The target is a type II toxin-antitoxin system PemK/MazF family toxin from Enterococcus.

Target sequence: MMMNKNDIFIGYLPFSNQLNTGKIRPVLLIAKENELVHVFKITSQYESKSKHIKKQYYQIQNWEEAGLKKKSWIDIGAAKTIDLNQLKIKKIGQLSINDQEHLALFIKAFYGAK

Starting minibinder sequence: DREEFRKAILELYEEIAEALKNNKKNKPIYKKMVKVFKKLQKVAKEGGSSKEFMKLVKKFDKLIAKVQN

A model of the two together, with the target as the first chain:
């Protein structure tokens, strides 16, 4: 399967530090190293998050174009590595060029906050 | 391609670390990020193994998760 930076996949993503728990969710592909993929989590669950967590959530502007079924956010503080030998993923789209540019600015603004 | 993906990770991590450079609230995290980033650059330059590279990626990701704003 061809995988490119900024592709959006859906797959099973285990919760950190918890055994046998996780959710099927979309992820943004940042990079791939052999069978290891580095991703940001994507979620539609924004309103229920703490104000602290919401600060690291980038709101995807062109979410439908990207293959997502509803308004969604990228969690830039929740990067993960997925092992394709253990987990299956399916491509559903790609982040729009506009969102790629805005995401880069958002990352810079979030981590550069004084 | 491995080289292109390694470049993408390094560019992202460099951007995050540079943005944190003047973020006094997260100065200890910034210092650790710089150390891990330098090791990542060395592994990428020397064509190091995927196991070694991804171990450092996971370390950097844990530091990202600790950033507070």

All structures and outcomes here were computed rather than measured, with each effect resting on how a structure prediction model rated the interface.

## Candidate 1: position 19

The edit changed alanine 19 to glycine in the binder's first helix, where the alanine had rested against the target's Tyr111. The calculation disfavored it, and the starting design was kept. No reliable pose emerged. Glycine removes the contacting methyl group and tends to loosen helices, either of which could have mattered.

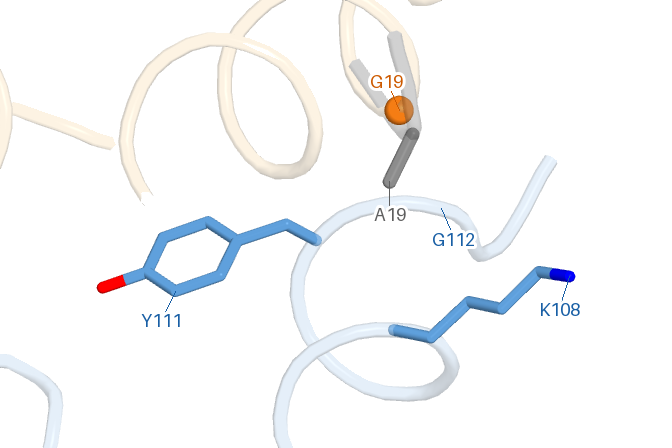
Alanine 19 to glycine, with the old side chain in gray, the new one in orange, and the target's Lys108, Tyr111 and Gly112 in blue. The close-ups each come from a single predicted structure, whose polar contacts are dashed; the text goes by what most predictions agree on, which may be fewer bonds.

## Candidate 2: position 61

Aspartate 61, in the binder's third helix, was changed to glutamine. It had hydrogen-bonded to the target's His38 and packed against both that residue and Ala79. This was a predicted loss, so the aspartate stayed. The binder could not be placed with confidence, perhaps because the longer side chain fitted poorly beside the histidine.

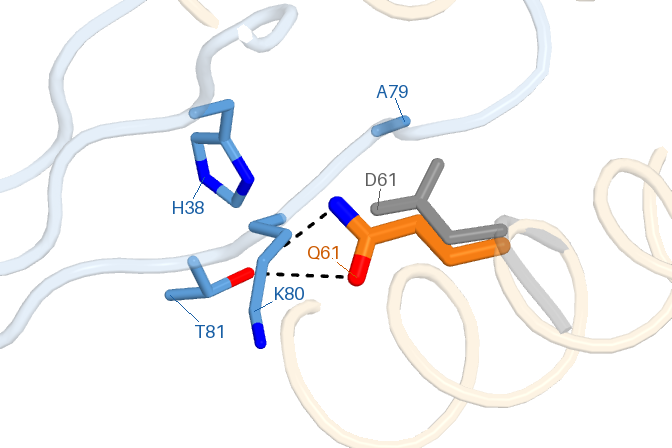
Aspartate 61 to glutamine, near the target's His38, Ala79, Lys80 and Thr81.

## Candidate 3: positions 22 and 64

Two binder edits came together: asparagine 22 to threonine and isoleucine 64 to threonine. Asn22, in the first helix, had only grazed the target's Lys114, while Ile64, in the third, had packed against Gly77 and Tyr111.

The pair was predicted to be helpful and became the best design so far. Thr22 brushed the target's Gly112, Thr64 kept only the Tyr111 contact, and the binder's Asn69 gained a contact with Ala113. These small shifts did not explain the gain or show which edit produced it.

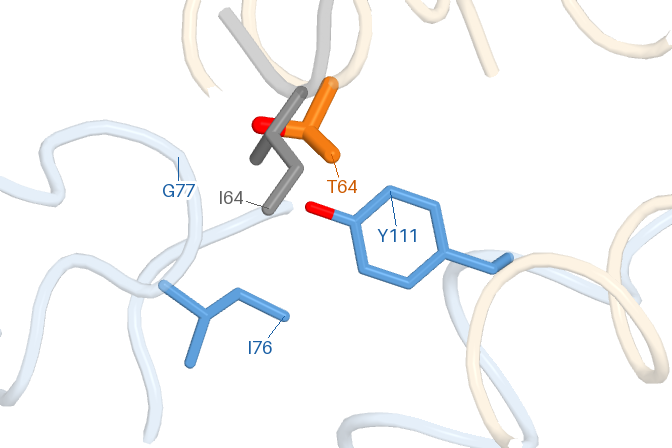
Isoleucine 64 to threonine, beside the target's Ile76, Gly77 and Tyr111.

## Candidate 4: positions 5 and 15

In the binder's first helix, the edits were phenylalanine 5 to methionine and glutamate 15 to isoleucine. Phe5 had lain against the target's Ala31 and Lys32, and Glu15 had made only glancing contact with Ala104 and Lys108.

This candidate was predicted to bind more tightly, and both edits were carried forward. Met5 kept the old contacts and added the target's Asn4, while Ile15 packed against Lys108, plausibly along the lysine's hydrocarbon stem. Either could have outweighed the losses elsewhere: the binder's Tyr13 eased off His38, Asp61 left Ala79, and Asn69 lost its backbone hydrogen bond to Lys55.

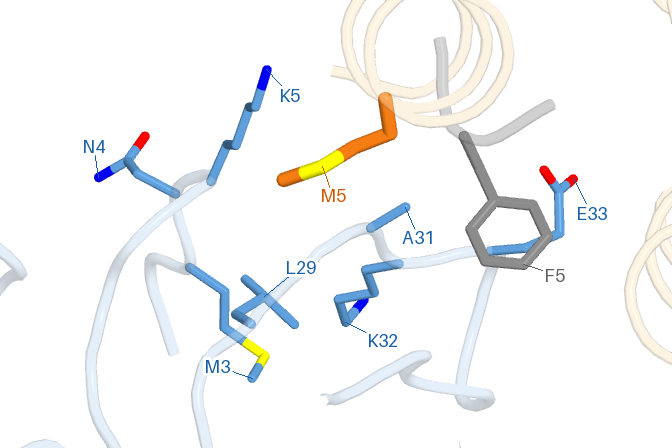
Phenylalanine 5 to methionine, among target residues including Asn4, Ala31 and Lys32.

## Candidate 5: positions 13 and 19

This candidate combined tyrosine 13 to glutamate with alanine 19 to valine, both in the binder's first helix. Tyr13 by now only skimmed the target's His38, and Ala19 sat against Lys108 and Tyr111. A large predicted loss followed, and neither edit was kept. The model found no dependable pose. A branched valine may have crowded the alanine's site, but the new charge at position 13 could also have been responsible.

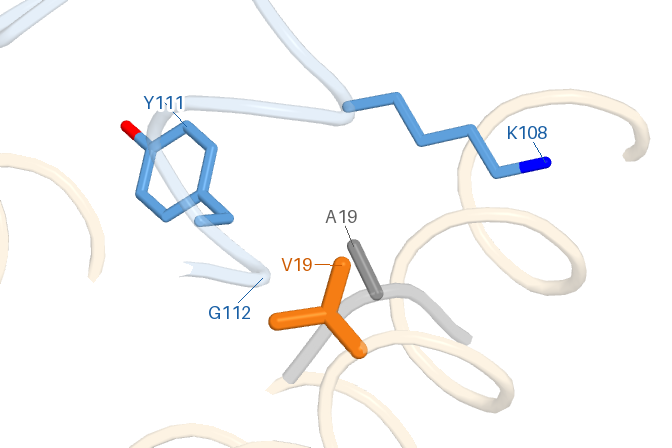
Alanine 19 to valine, laid onto the earlier design's pose beside the target's Lys108, Tyr111 and Gly112.

## Candidate 6: position 23

The edit was asparagine 23 to phenylalanine, in the loop after the binder's first helix. The asparagine had hydrogen-bonded to the backbone of the target's Tyr111 and Ala113. The calculation strongly disfavored the change, which was dropped. The placement became uncertain, probably because a phenyl ring adds bulk and cannot replace those hydrogen bonds.

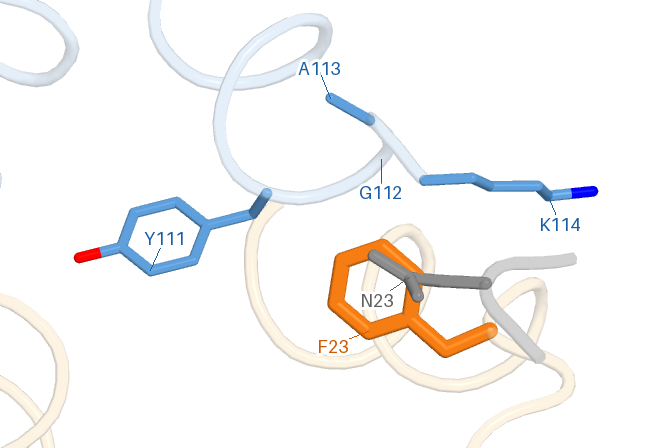
Asparagine 23 to phenylalanine, near the target's Tyr111, Gly112, Ala113 and Lys114.

## Candidate 7: position 61

The binder's aspartate 61, still packed against and hydrogen-bonded to the target's His38, was changed to asparagine. The edit was predicted to be harmless but brought no gain, so the best design so far stood. Asn61 only brushed His38 and Ala79, while the binder's Met54 gained contact with His38. Given the glutamine result, side-chain length seemed to matter more here than the charge or the hydrogen bond.

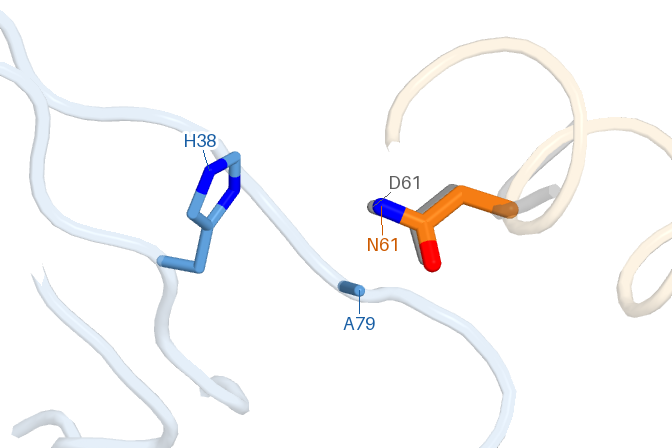
Aspartate 61 to asparagine, beside the target's His38 and Ala79.

## Candidate 8: positions 2 and 19

Arginine 2 to tyrosine was paired with alanine 19 to arginine. At the start of the binder's first helix, Arg2 had leaned on the target's Glu33; farther along, Ala19 had touched Lys108 and Tyr111.

The pair was predicted to be very harmful and was discarded. No trustworthy pose remained. Arginine at 19 would bring bulk and positive charge close to the target's Lys108, while tyrosine at 2 would remove a favorable charge near Glu33. The two effects could not be separated.

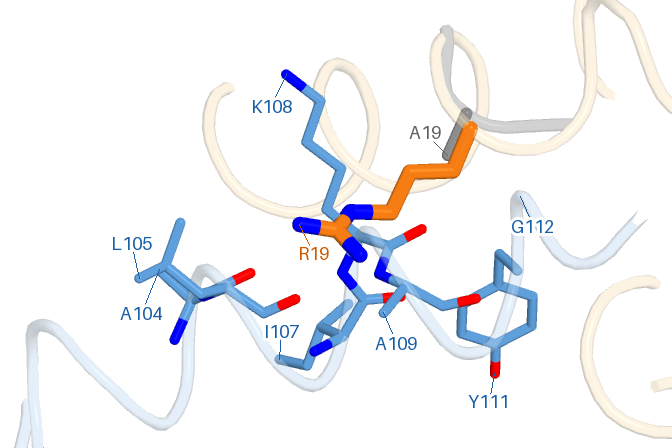
Alanine 19 to arginine, laid onto the earlier design's pose near target residues including Ile107, Lys108 and Tyr111.

## Candidate 9: position 8

Alanine 8, which packed against the target's Lys5 from the binder's first helix, was changed to glutamate. The result was predicted to bind more weakly, and the alanine was retained. Glu8 still touched Lys5 but formed no salt bridge, and the binder's Met5 lost contact with the target's Asn4. The larger side chain may have disturbed nearby packing without gaining a charge pair.

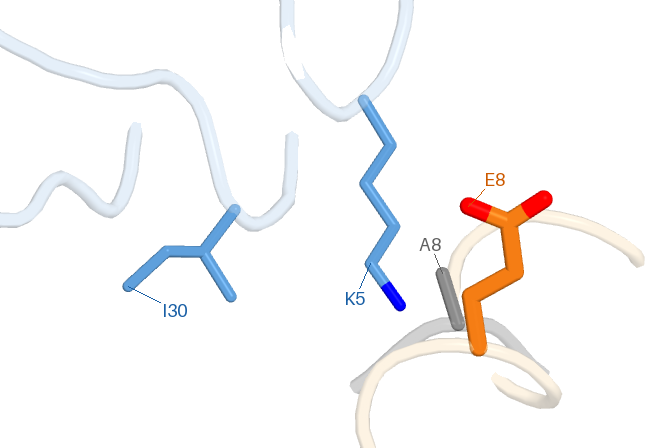
Alanine 8 to glutamate, near the target's Lys5 and Ile30.

## Candidate 10: position 57

In the binder's third helix, valine 57 was changed to histidine. The valine had packed against the target's His38 in the starting design. The predicted loss was large, and the edit went no further. The model could not settle on a pose, possibly because a bulkier, polar ring had too little room opposite His38.

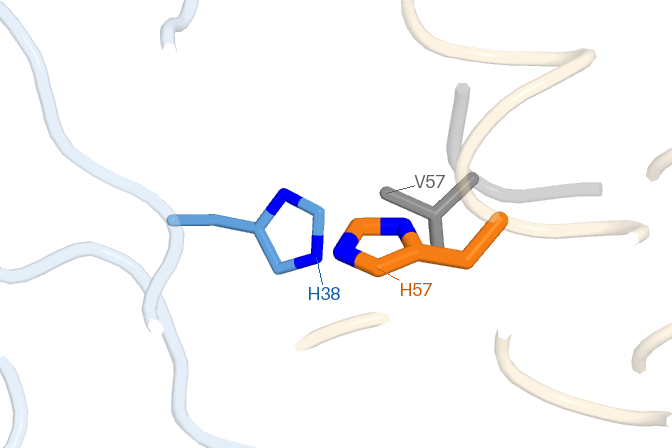
Valine 57 to histidine, beside the target's His38.

## Candidate 11: position 6

The edit changed arginine 6 to asparagine in the binder's first helix, where the arginine had formed a salt bridge with the target's Glu33. It was heavily disfavored by the calculation and was set aside. Asn6 hardly reached Glu33, and the binder's Met5 slipped off the target's Asn4. The likely cause was that a short, neutral side chain could not maintain the salt bridge.

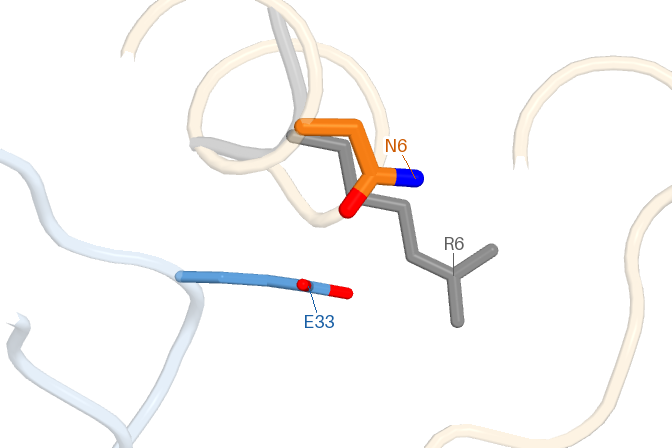
Arginine 6 to asparagine at the target's Glu33, with the old binder laid onto the new pose.

## Candidate 12: positions 61 and 67

Aspartate 61 to glutamine was combined with valine 67 to isoleucine. The binder's Asp61 had hydrogen-bonded to the target's His38, and Val67, in the binder's terminal loop, had packed against Tyr111. The candidate was predicted to bind much more weakly, so both original residues stayed. Its pose was unreliable. Glutamine had already been disfavored alone, though in an earlier design, so the isoleucine's share was unclear.

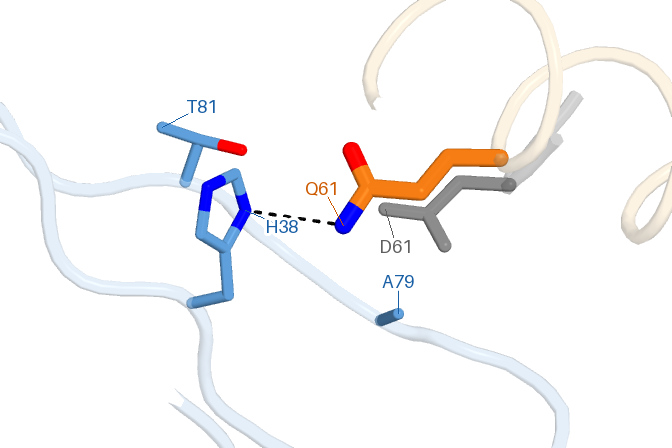
Aspartate 61 to glutamine, near the target's His38, Ala79 and Thr81.

## Candidate 13: position 5

The binder's methionine 5, which lay against the target's Asn4, Ala31 and Lys32, was changed to arginine. This brought a large predicted loss and was not adopted. Arg5 retained only the Lys32 contact. A positive charge probably suited this site poorly, since it offers nonpolar surface and is flanked by the target's Lys5 and Lys32.

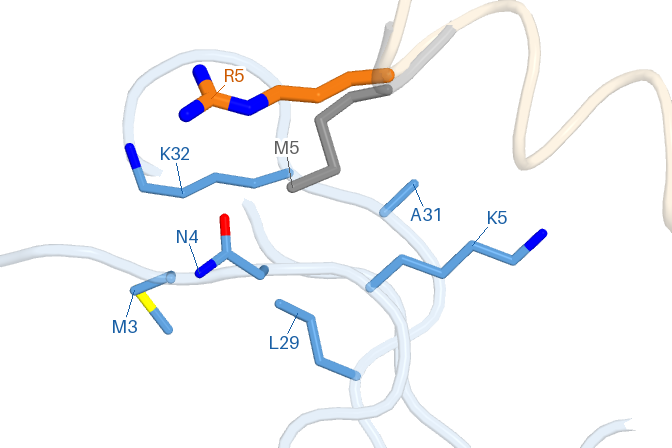
Methionine 5 to arginine, among target residues including Asn4, Lys5, Ala31 and Lys32.

## Candidate 14: positions 2 and 22

The edits were arginine 2 to lysine and threonine 22 to alanine, at opposite ends of the binder's first helix. Arg2 had packed against the target's Glu33, and Thr22 had just grazed Lys114.

Together they were predicted to be very harmful, and both were left behind. Lys2 still touched Glu33, the binder's Arg6 gained packing against it, and Ala22 had no steady target contact. These modest changes did not account for so large a loss.

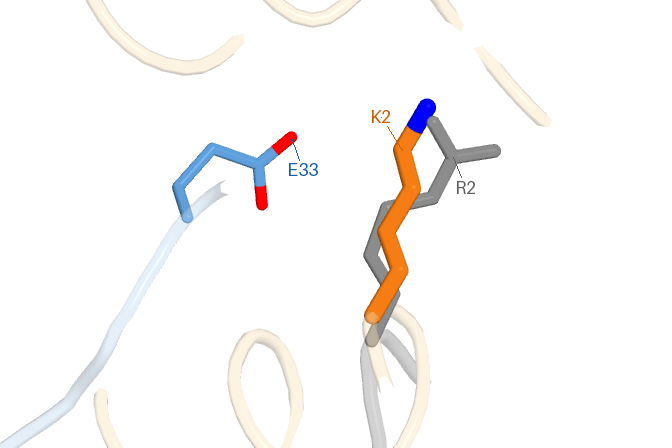
Arginine 2 to lysine, beside the target's Glu33.

## Candidate 15: position 5

Here the edit was methionine 5 to tyrosine, replacing the binder side chain that touched the target's Asn4, Ala31 and Lys32. The calculation strongly disfavored it, and methionine remained.

Tyr5 packed against Ala31, Lys32 and Glu33 but missed Asn4. The binder's Met54 gained contact with the target's Thr81, but Ala8 left Lys5, and Ser50 lost both its Glu33 packing and its hydrogen bond to Asn34. Since phenylalanine had occupied this position at the start, the hydroxyl may have been the problem, shifting the ring and its neighbors.

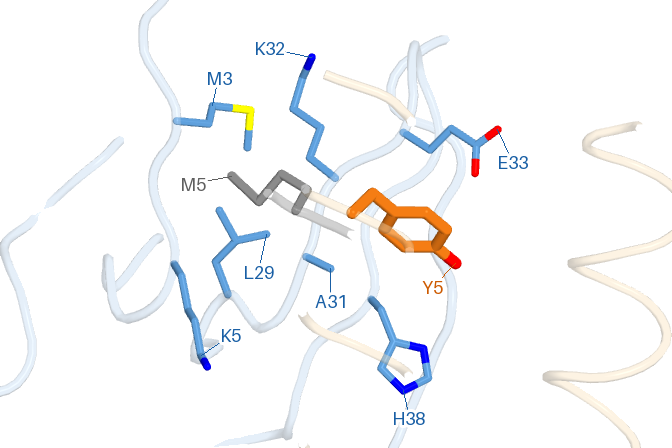
Methionine 5 to tyrosine, among target residues including Lys5, Ala31, Lys32 and Glu33.

## Candidate 16: position 5

The binder's methionine 5, still against the target's Asn4, Ala31 and Lys32, was changed to tryptophan. This was a predicted gain and became the best design so far. Trp5 kept those contacts and added the target's Met3, Lys5 and Leu29. Its broad, mostly nonpolar ring apparently bridged the target's N-terminal loop and the neighboring strand, which neither arginine nor tyrosine had done.

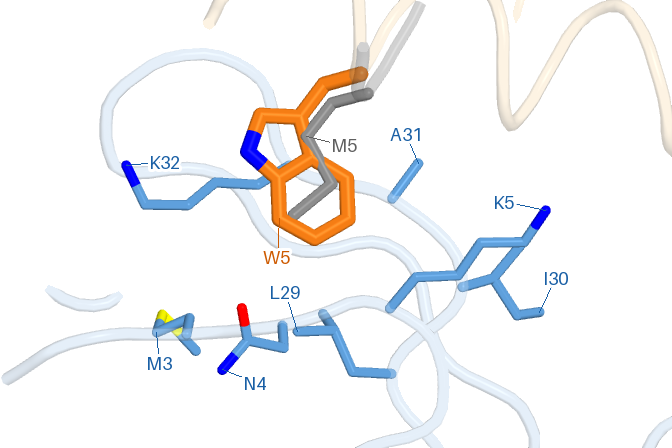
Methionine 5 to tryptophan, with the target's Met3, Asn4, Lys5, Leu29, Ala31 and Lys32.

## Candidate 17: position 53

Phenylalanine 53, in the binder's third helix, was changed to tryptophan. The phenylalanine had scarcely reached the target's Glu33. The variant was predicted to bind more tightly and was carried forward. Trp53 packed against Glu33, suggesting that the larger ring closed a gap beside a residue already engaged by the binder's Arg2, Arg6 and Ser50.

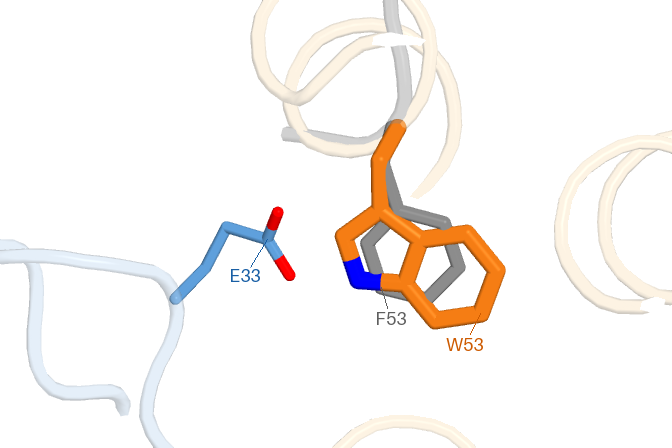
Phenylalanine 53 to tryptophan, beside the target's Glu33.

## Candidate 18: positions 6 and 64

This candidate joined arginine 6 to lysine with threonine 64 to valine. The binder's Arg6 had formed the salt bridge to the target's Glu33, and Thr64 had packed against Tyr111.

The predicted loss was large, and neither edit was kept. No convincing pose was found. Lysine keeps the charge but lacks arginine's reach and forked hydrogen bonding, while valine keeps threonine's shape but lacks its hydroxyl. Either difference could have been responsible.

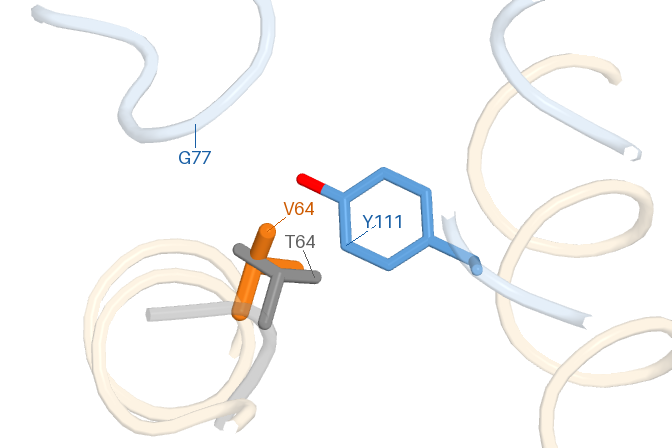
Threonine 64 to valine, near the target's Gly77 and Tyr111.

## The final design

Candidate 17 was the best design overall. It had a confidently modelled interface and was strongly favored over the start. It carried phenylalanine 5 to tryptophan (by way of methionine), glutamate 15 to isoleucine, asparagine 22 to threonine, phenylalanine 53 to tryptophan and isoleucine 64 to threonine.

Final sequence: DREEWRKAILELYEIIAEALKTNKKNKPIYKKMVKVFKKLQKVAKEGGSSKEWMKLVKKFDKLTAKVQN

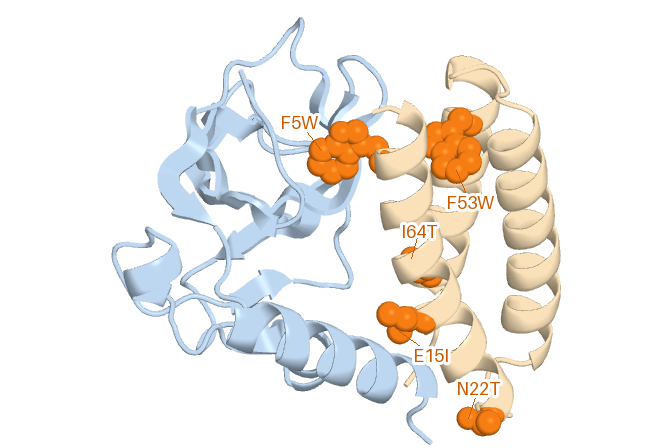
The final complex, with the target in pale blue, the binder in pale orange and the side chains that differ from the start as orange spheres.

## What the predictions favored

At binder position 5, the predictions favored tryptophan spanning the target's N-terminal loop and the strand bearing Leu29, Ala31 and Lys32; arginine and tyrosine were strongly disfavored. Nearby, they preferred alanine to glutamate at binder position 8, facing the target's Lys5. Around the target's Glu33, they favored a salt bridge from Arg6 and packing from Trp53, alongside Arg2 and the hydrogen-bonding Ser50.

The target's Tyr111 was modelled against the binder's Ile16, Ala19, Leu20, Thr64 and Val67, with Ile15 on neighboring Lys108 and with Asn23 and Asn69 hydrogen-bonding to the target's backbone. Here the predictions favored mostly nonpolar packing with polar anchors, keeping alanine at 19 and asparagine at 23. The evidence for Ile15, Thr22 and Thr64, and against larger residues at 19, came only from paired edits.

Opposite the target's His38, the predictions favored compact binder side chains: valine rather than histidine at 57, and aspartate or asparagine rather than glutamine at 61.